The target is an MqsR family toxin from Clostridium, part of a type II toxin-antitoxin system. The site considered here is a stretch of helices and adjoining loops, mostly in its N-terminal half, and the binder is a 123-residue nanobody. Every structure and every effect on binding described below is computed, not measured.

Target sequence: MIDEILKTLLKKVKELTLKKGVILANRDKNVEFLREYGLTDECVKEAILQLTPRNYRKGPEEDRDGYPGYVYVFKSNYLTEDVIYIKIRYNPPDELVFISFHKDNK

Starting nanobody: EVQLVESGGGVVQPGGSLRLSCAASGFTFSKYFMQWYRQAAGIERELIAAILPRGITYYVDSVKGRFTISRDNSENTMYLQMNSLRAEDTGLYYCAREVSLSGRLIFPVDFIWGQGTLVTVSS

Structure prediction before any mutation:
Amino acid sequence: MIDEILKTLLKKVKELTLKKGVILANRDKNVEFLREYGLTDECVKEAILQLTPRNYRKGPEEDRDGYPGYVYVFKSNYLTEDVIYIKIRYNPPDELVFISFHKDNK
Amino acid sequence: EVQLVESGGGVVQPGGSLRLSCAASGFTFSKYFMQWYRQAAGIERELIAAILPRGITYYVDSVKGRFTISRDNSENTMYLQMNSLRAEDTGLYYCAREVSLSGRLIFPVDFIWGQGTLVTVSS
């Protein structure tokens, strides 16, 4: 049941990523991570397209800043040596923001 | 000048096959995400498949297992092999290339489109 919900969510996340691109929050941690690892838009999209329910860690949760939609956390193994922490806010049908895309601190 | 030219459309019976081609010119083909869209009458264009420079592919559920996207970087050409065609697959098929957008704050995408190739599946 949770696996089916996550599969449906990830299909939508991947479709929006391909159709509309990646809306990434302008946070220092996100920007510094992309710069430090030399990651392009293409790398970010590749990491997102490879997500499965096994990458899920947390959510749905309400956004702490009061934005509509729900927050989900994934951790990606796209990089060999480091784990990527990915936090999204999804407000159906078509609002998707990547709040976090940076190195996992643990 | 960037150009995308689709070919290979036609009329087929249900259960038939077609192979679409998208010939690209005017850019370094191997570096770009390429996508196939289709448009049925009265409906907005819908994404059906994508292929990334390094070969990762994506398919929507309605075509998964029946369609295969591929690319030949030496010939600057993307392909869509369409098998087990259904009446619902009728439409105008477009290839698309992402337009690179500057800035790291927001990654919205635009596309450069071909003219489309018509696929009609009818008995």

Numbering runs sequentially along each chain and follows no antibody scheme. All mutations are in the binder, and each variant is made from and compared with the incumbent, the best design so far. The starting nanobody has no reliable pose on the target, so no contacts can be assigned to its residues.

The first variant, I56N, replaces a hydrophobic CDR2 side chain with a polar amide. Predicted binding deteriorates relative to the incumbent. The pose remains uncertain, so contacts cannot explain the decline.

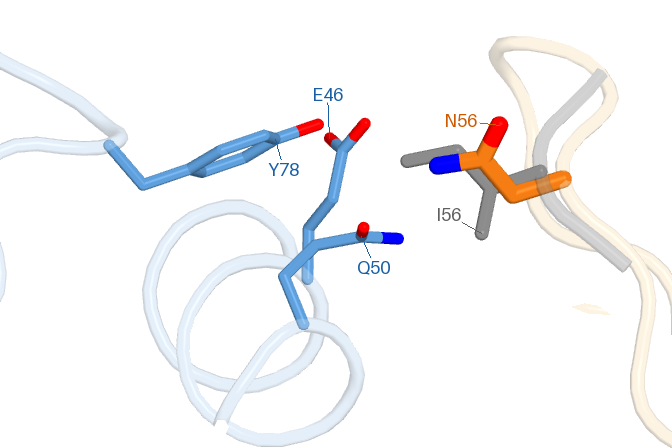
I56N, with the old side chain in gray, the new one in orange and target residues E46, Q50 and Y78 in blue. Only one of the repeated predictions is pictured each time, with dashes for its possible hydrogen bonds; the description keeps to bonds found in a majority of the models.

A50M puts a long, flexible side chain in place of a methyl group in CDR2. The result is a loss of predicted affinity. No dependable pose emerges, although limited room at this position is one possible cause.

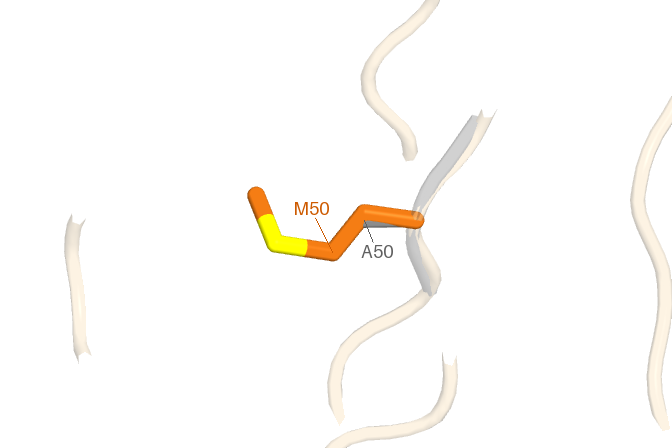
A50M, with the old binder laid onto the new pose and no target residue near enough to draw.

A50E+L105H places an acid at the same position and a histidine in CDR3. Modelled engagement of the target wanes. With the pose unresolved, the two effects cannot be separated.

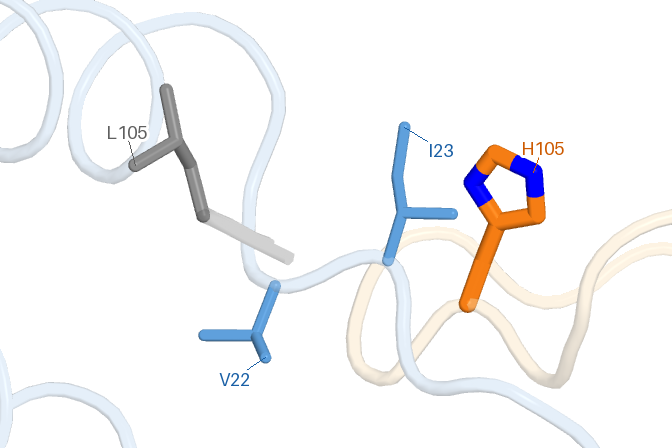
L105H near target V22 and I23, with the old binder laid onto the new pose.

A50I introduces a branched hydrocarbon instead. This is predicted to disfavor binding, again without a settled pose. Every replacement tried for the binder's A50 is larger than alanine, which suggests that size matters here.

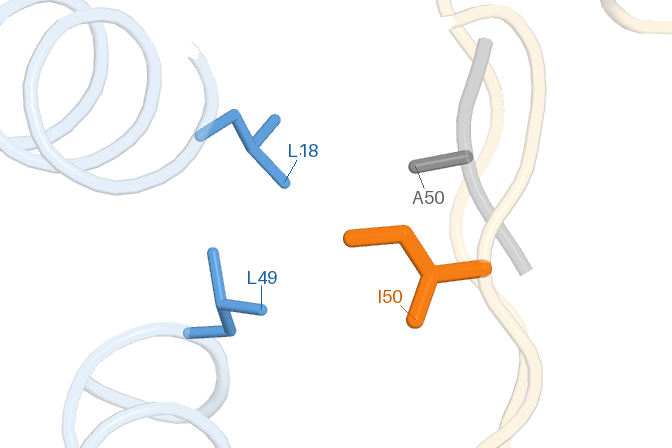
A50I with target L18 and L49.

R54I exchanges a positive charge in CDR2 for a hydrophobic group. The variant's computed binding underperforms the incumbent's. There are no trustworthy contacts to say why.

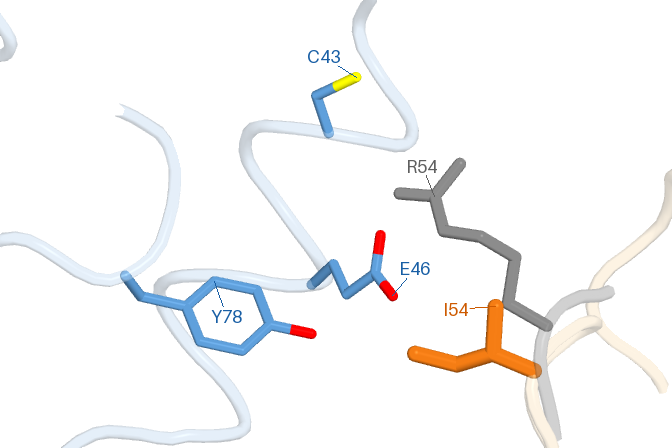
R54I with target C43, E46 and Y78.

R54K keeps the charge but carries it on an amine. The model suggests that this hinders recognition of the target. The pose is still unsettled, but charge alone seems insufficient, and arginine's reach or hydrogen bonding may count.

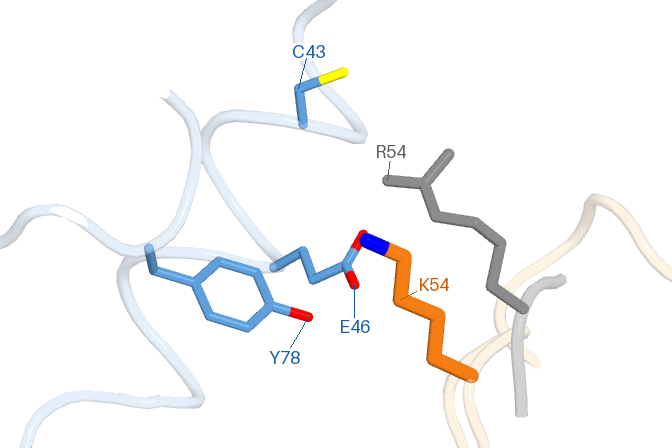
R54K with target C43, E46 and Y78.

F33R+Y58S removes aromatic rings from CDR1 and CDR2. Binding is predicted to deteriorate. Lost packing surface is a plausible cause, though no reliable pose supports it and neither mutation is tested alone.

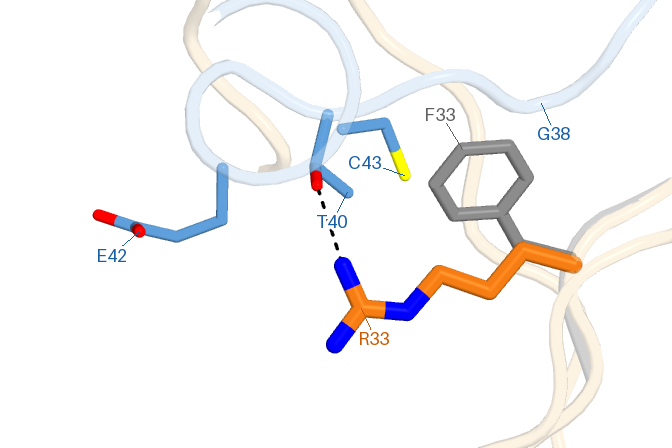
F33R near target G38, T40, E42 and C43, with the old binder laid onto the new pose.

L52T+V109D makes a hydrophobic position polar in CDR2 and another acidic in CDR3. Predicted affinity falls. The placement stays ambiguous, and either mutation could be responsible.

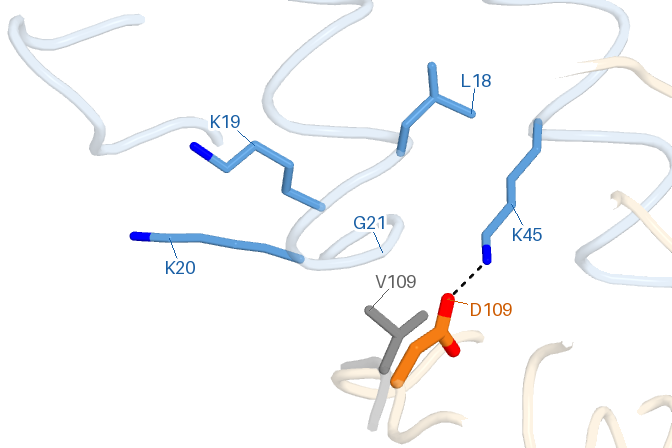
V109D with target L18, K19, K20, G21 and K45.

I56H+F107Y brings an imidazole into CDR2 and adds a hydroxyl to a CDR3 ring. Computed engagement weakens, with no defined interface to account for it.

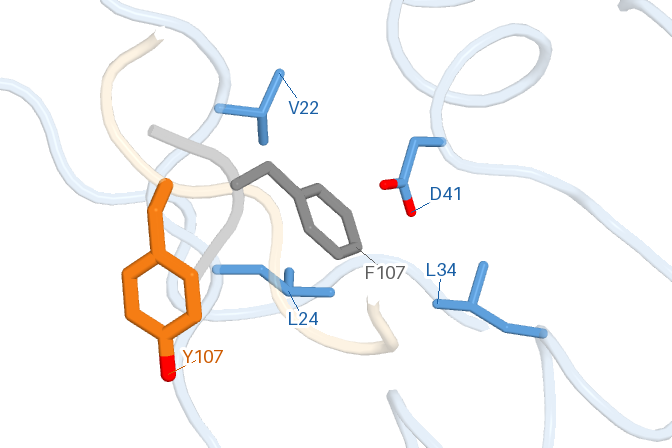
F107Y with target V22, L24, L34 and D41.

P108L replaces a CDR3 proline with leucine. The change is predicted to favor binding, and the variant becomes the incumbent. It adopts a defined pose in which the binder's L108 rests against target I23. Nearby, binder L105, F107 and V109 form backbone hydrogen bonds with target L24, V22 and K20, respectively. Proline restricts backbone geometry, so its removal probably lets CDR3 lie along the target like a paired strand.

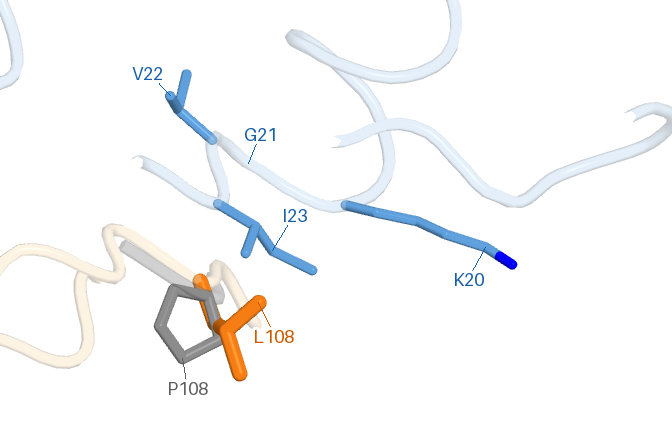
P108L with target K20, G21, V22 and I23.

Q35Y+R54N alters two polar contacts in this pose: binder Q35 hydrogen-bonds to the backbone of target L18, and binder R54 lies against target E46 in a salt bridge. In predicted binding, the variant underperforms the incumbent by a wide margin. The defined pose disappears. A bulky tyrosine may not fit where glutamine does, and a short, neutral asparagine cannot form the salt bridge, but their shares of the loss are unknown.

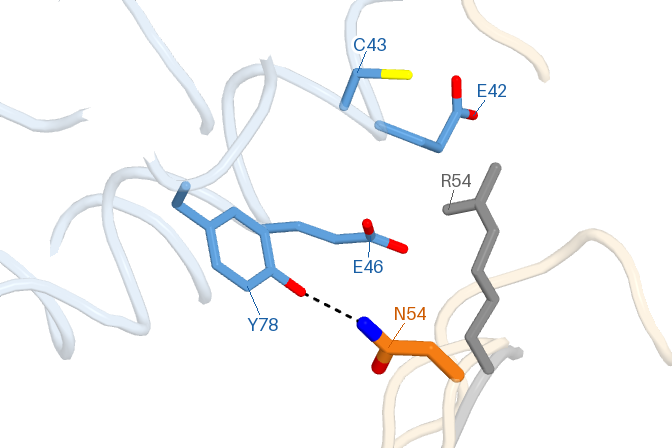
R54N with target E42, C43, E46 and Y78.

A50E+R54N changes the same arginine along with binder A50, which touches target L18. The model suggests that the pair severely hinders recognition, and the binder can no longer be placed reliably. A carboxylate crowded against leucine would plausibly compound the loss of the salt bridge, in keeping with the earlier results at both positions.

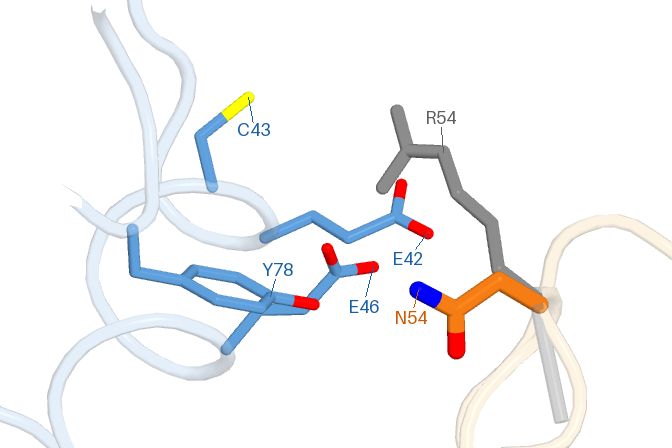
R54N near target E42, C43, E46 and Y78, with the variant laid onto the earlier design's pose.

V109N changes a CDR3 residue that pairs with the backbone of target K20 and sits against K20 and G21. Predicted binding deteriorates sharply, and the pose becomes uncertain. Asparagine could in principle make the same backbone bond, so the likely loss is valine's nonpolar packing or its preference for an extended conformation. The earlier variant containing V109D fits this reading.

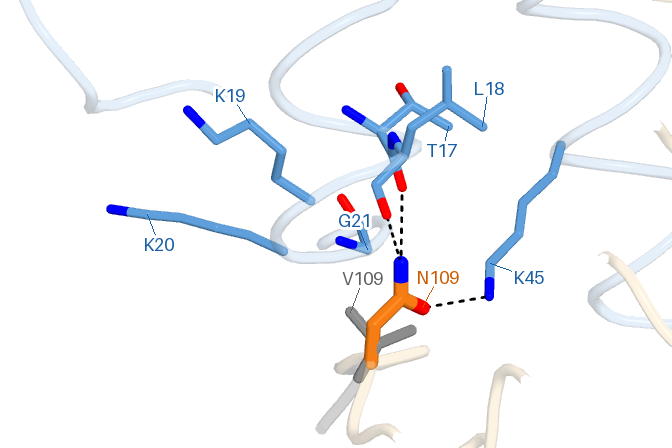
V109N with target T17, L18, K19, K20, G21 and K45.

L52T+G103R changes binder L52, which contacts target E46 and L49, and binder G103, which has no consistent partner. The variant gains predicted affinity and becomes the incumbent. The new T52 gives up target L49 but stays against E46 and hydrogen-bonds to it. Binder R103 makes no lasting contact, while its neighbor S102 gains a hydrogen bond to target D41. A hydroxyl probably suits the glutamate better than leucine does, though a reshaped CDR3 could also contribute. The earlier decline with L52T may therefore reflect its partner V109D or the different background.

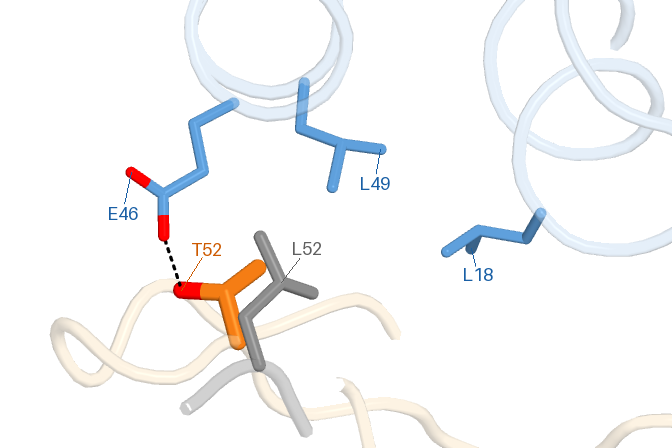
L52T with target L18, E46 and L49.

S100D replaces a CDR3 serine that hydrogen-bonds to target D41. Modelled engagement wanes. The new aspartate lies close to that same acid, so a favorable bond has probably given way to repulsion between like charges.

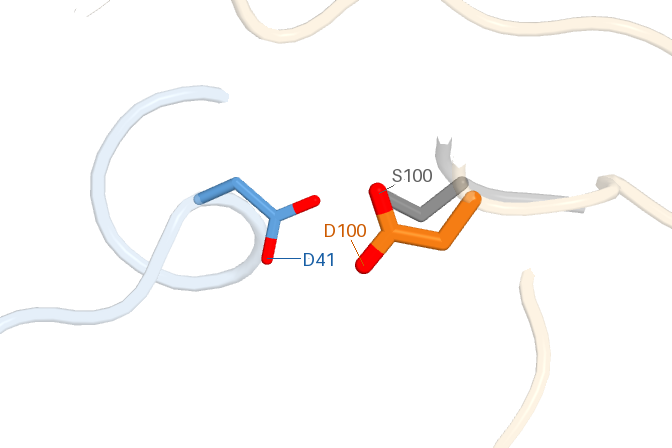
S100D with target D41.

I56N+L105F acts on two loops. Binder I56 packs against target E46, Q50 and Y78, while binder L105 pairs with the backbone of target L24 and contacts L24, N26 and V31. The combination is predicted to disfavor binding strongly. The new N56 only grazes the former partners. F105 touches target L24, A25 and N26 but loses V31 and the backbone bond, and binder F107 loses contact with target L24. The larger ring may pry the paired strand loose, while I56N, already unfavorable alone, probably adds to the cost.

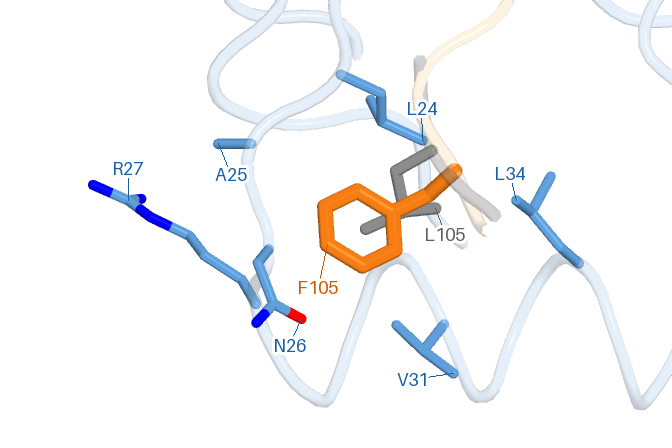
L105F with target L24, A25, N26, R27, V31 and L34.

L105I+F107V changes the same leucine together with binder F107, which pairs with the backbone of target V22 and packs against V22, L24, D41 and V44. Computed binding underperforms the incumbent's. Both backbone bonds survive, but I105 trades target V31 for A25, and V107 packs only against target D41. Backbone pairing thus appears to need support from well-fitted hydrophobic side chains, although neither mutation is isolated.

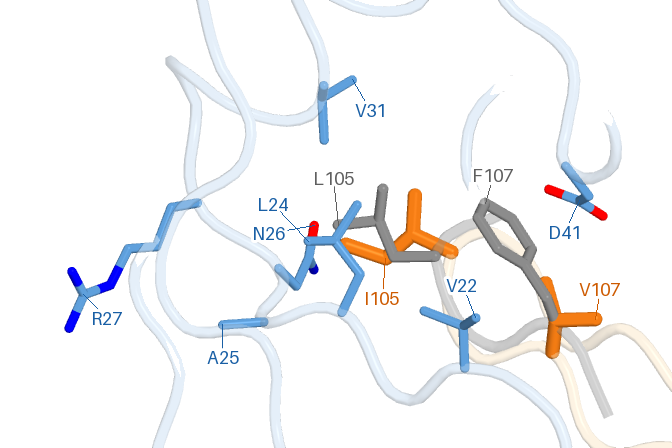
L105I+F107V with target V22, L24, A25, N26, V31 and D41.

F29V+S102R shrinks a CDR1 residue with no persistent target contact and replaces the serine that gained a hydrogen bond to target D41. The model suggests that this enhances recognition, and both mutations are kept. Binder V29 still has no steady partner, and R102 loses the hydrogen bond, only brushing target L34 and D41. These contacts do not explain the gain, though a positive charge near the aspartate may help.

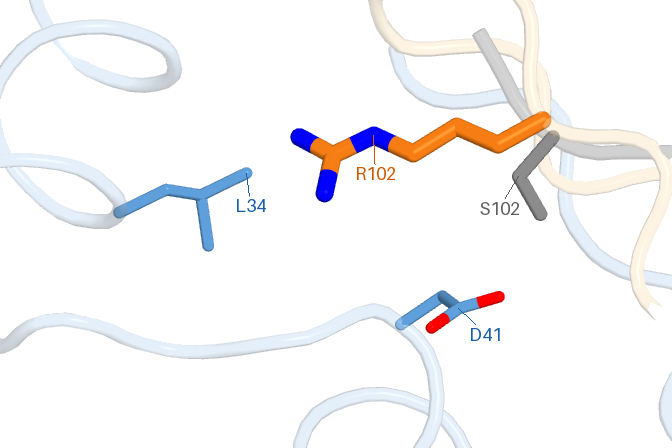
S102R with target L34 and D41.

This variant is the best overall, carrying F29V+L52T+S102R+G103R+P108L. It ranks far above the start, and its interface is predicted with confidence.

Final nanobody: EVQLVESGGGVVQPGGSLRLSCAASGFTVSKYFMQWYRQAAGIERELIAAITPRGITYYVDSVKGRFTISRDNSENTMYLQMNSLRAEDTGLYYCAREVSLRRRLIFLVDFIWGQGTLVTVSS

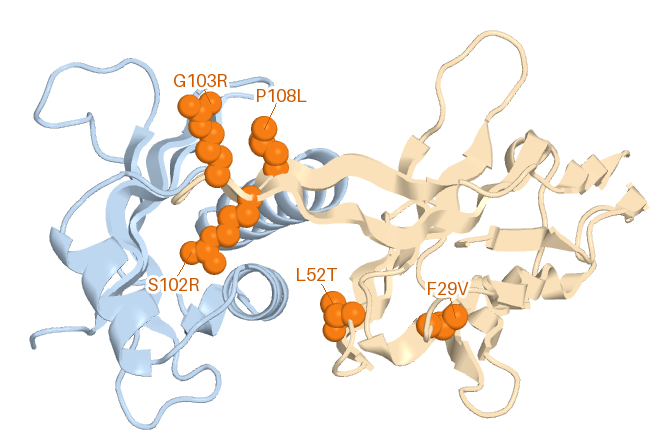
The final complex, with the target in pale blue, the binder in pale orange and side chains that differ from the start as orange spheres.

Against this target, the predictions favor a CDR3 that runs along the target segment from K20 to L24 and pairs with its backbone. On the binder, this calls for leucine at 105, phenylalanine at 107 and valine at 109, with I106 covering target I23. Leucine is preferred to proline at 108, probably for its backbone, since it is not among the final contacts. Target L18 is surrounded by binder F33, L47, Y58 and a small A50, while binder Q35 bonds to its backbone.

The target's acids are best met by hydrogen-bond donors and positive charge: binder S100 at target D41, binder T52 at target E46, and binder R54 bridging target E42 and E46, with the binder's hydrophobic I56 alongside. Binder D61 and E98 form salt bridges with target K11 and K45, though no variant tests them. The predictions disfavor an acid beside target D41, added bulk at binder position 50, replacement of the arginine at 54, and polar side chains at 56 or 109. On the weaker evidence of paired mutations, they also disfavor reshaping the side chains at 105 and 107.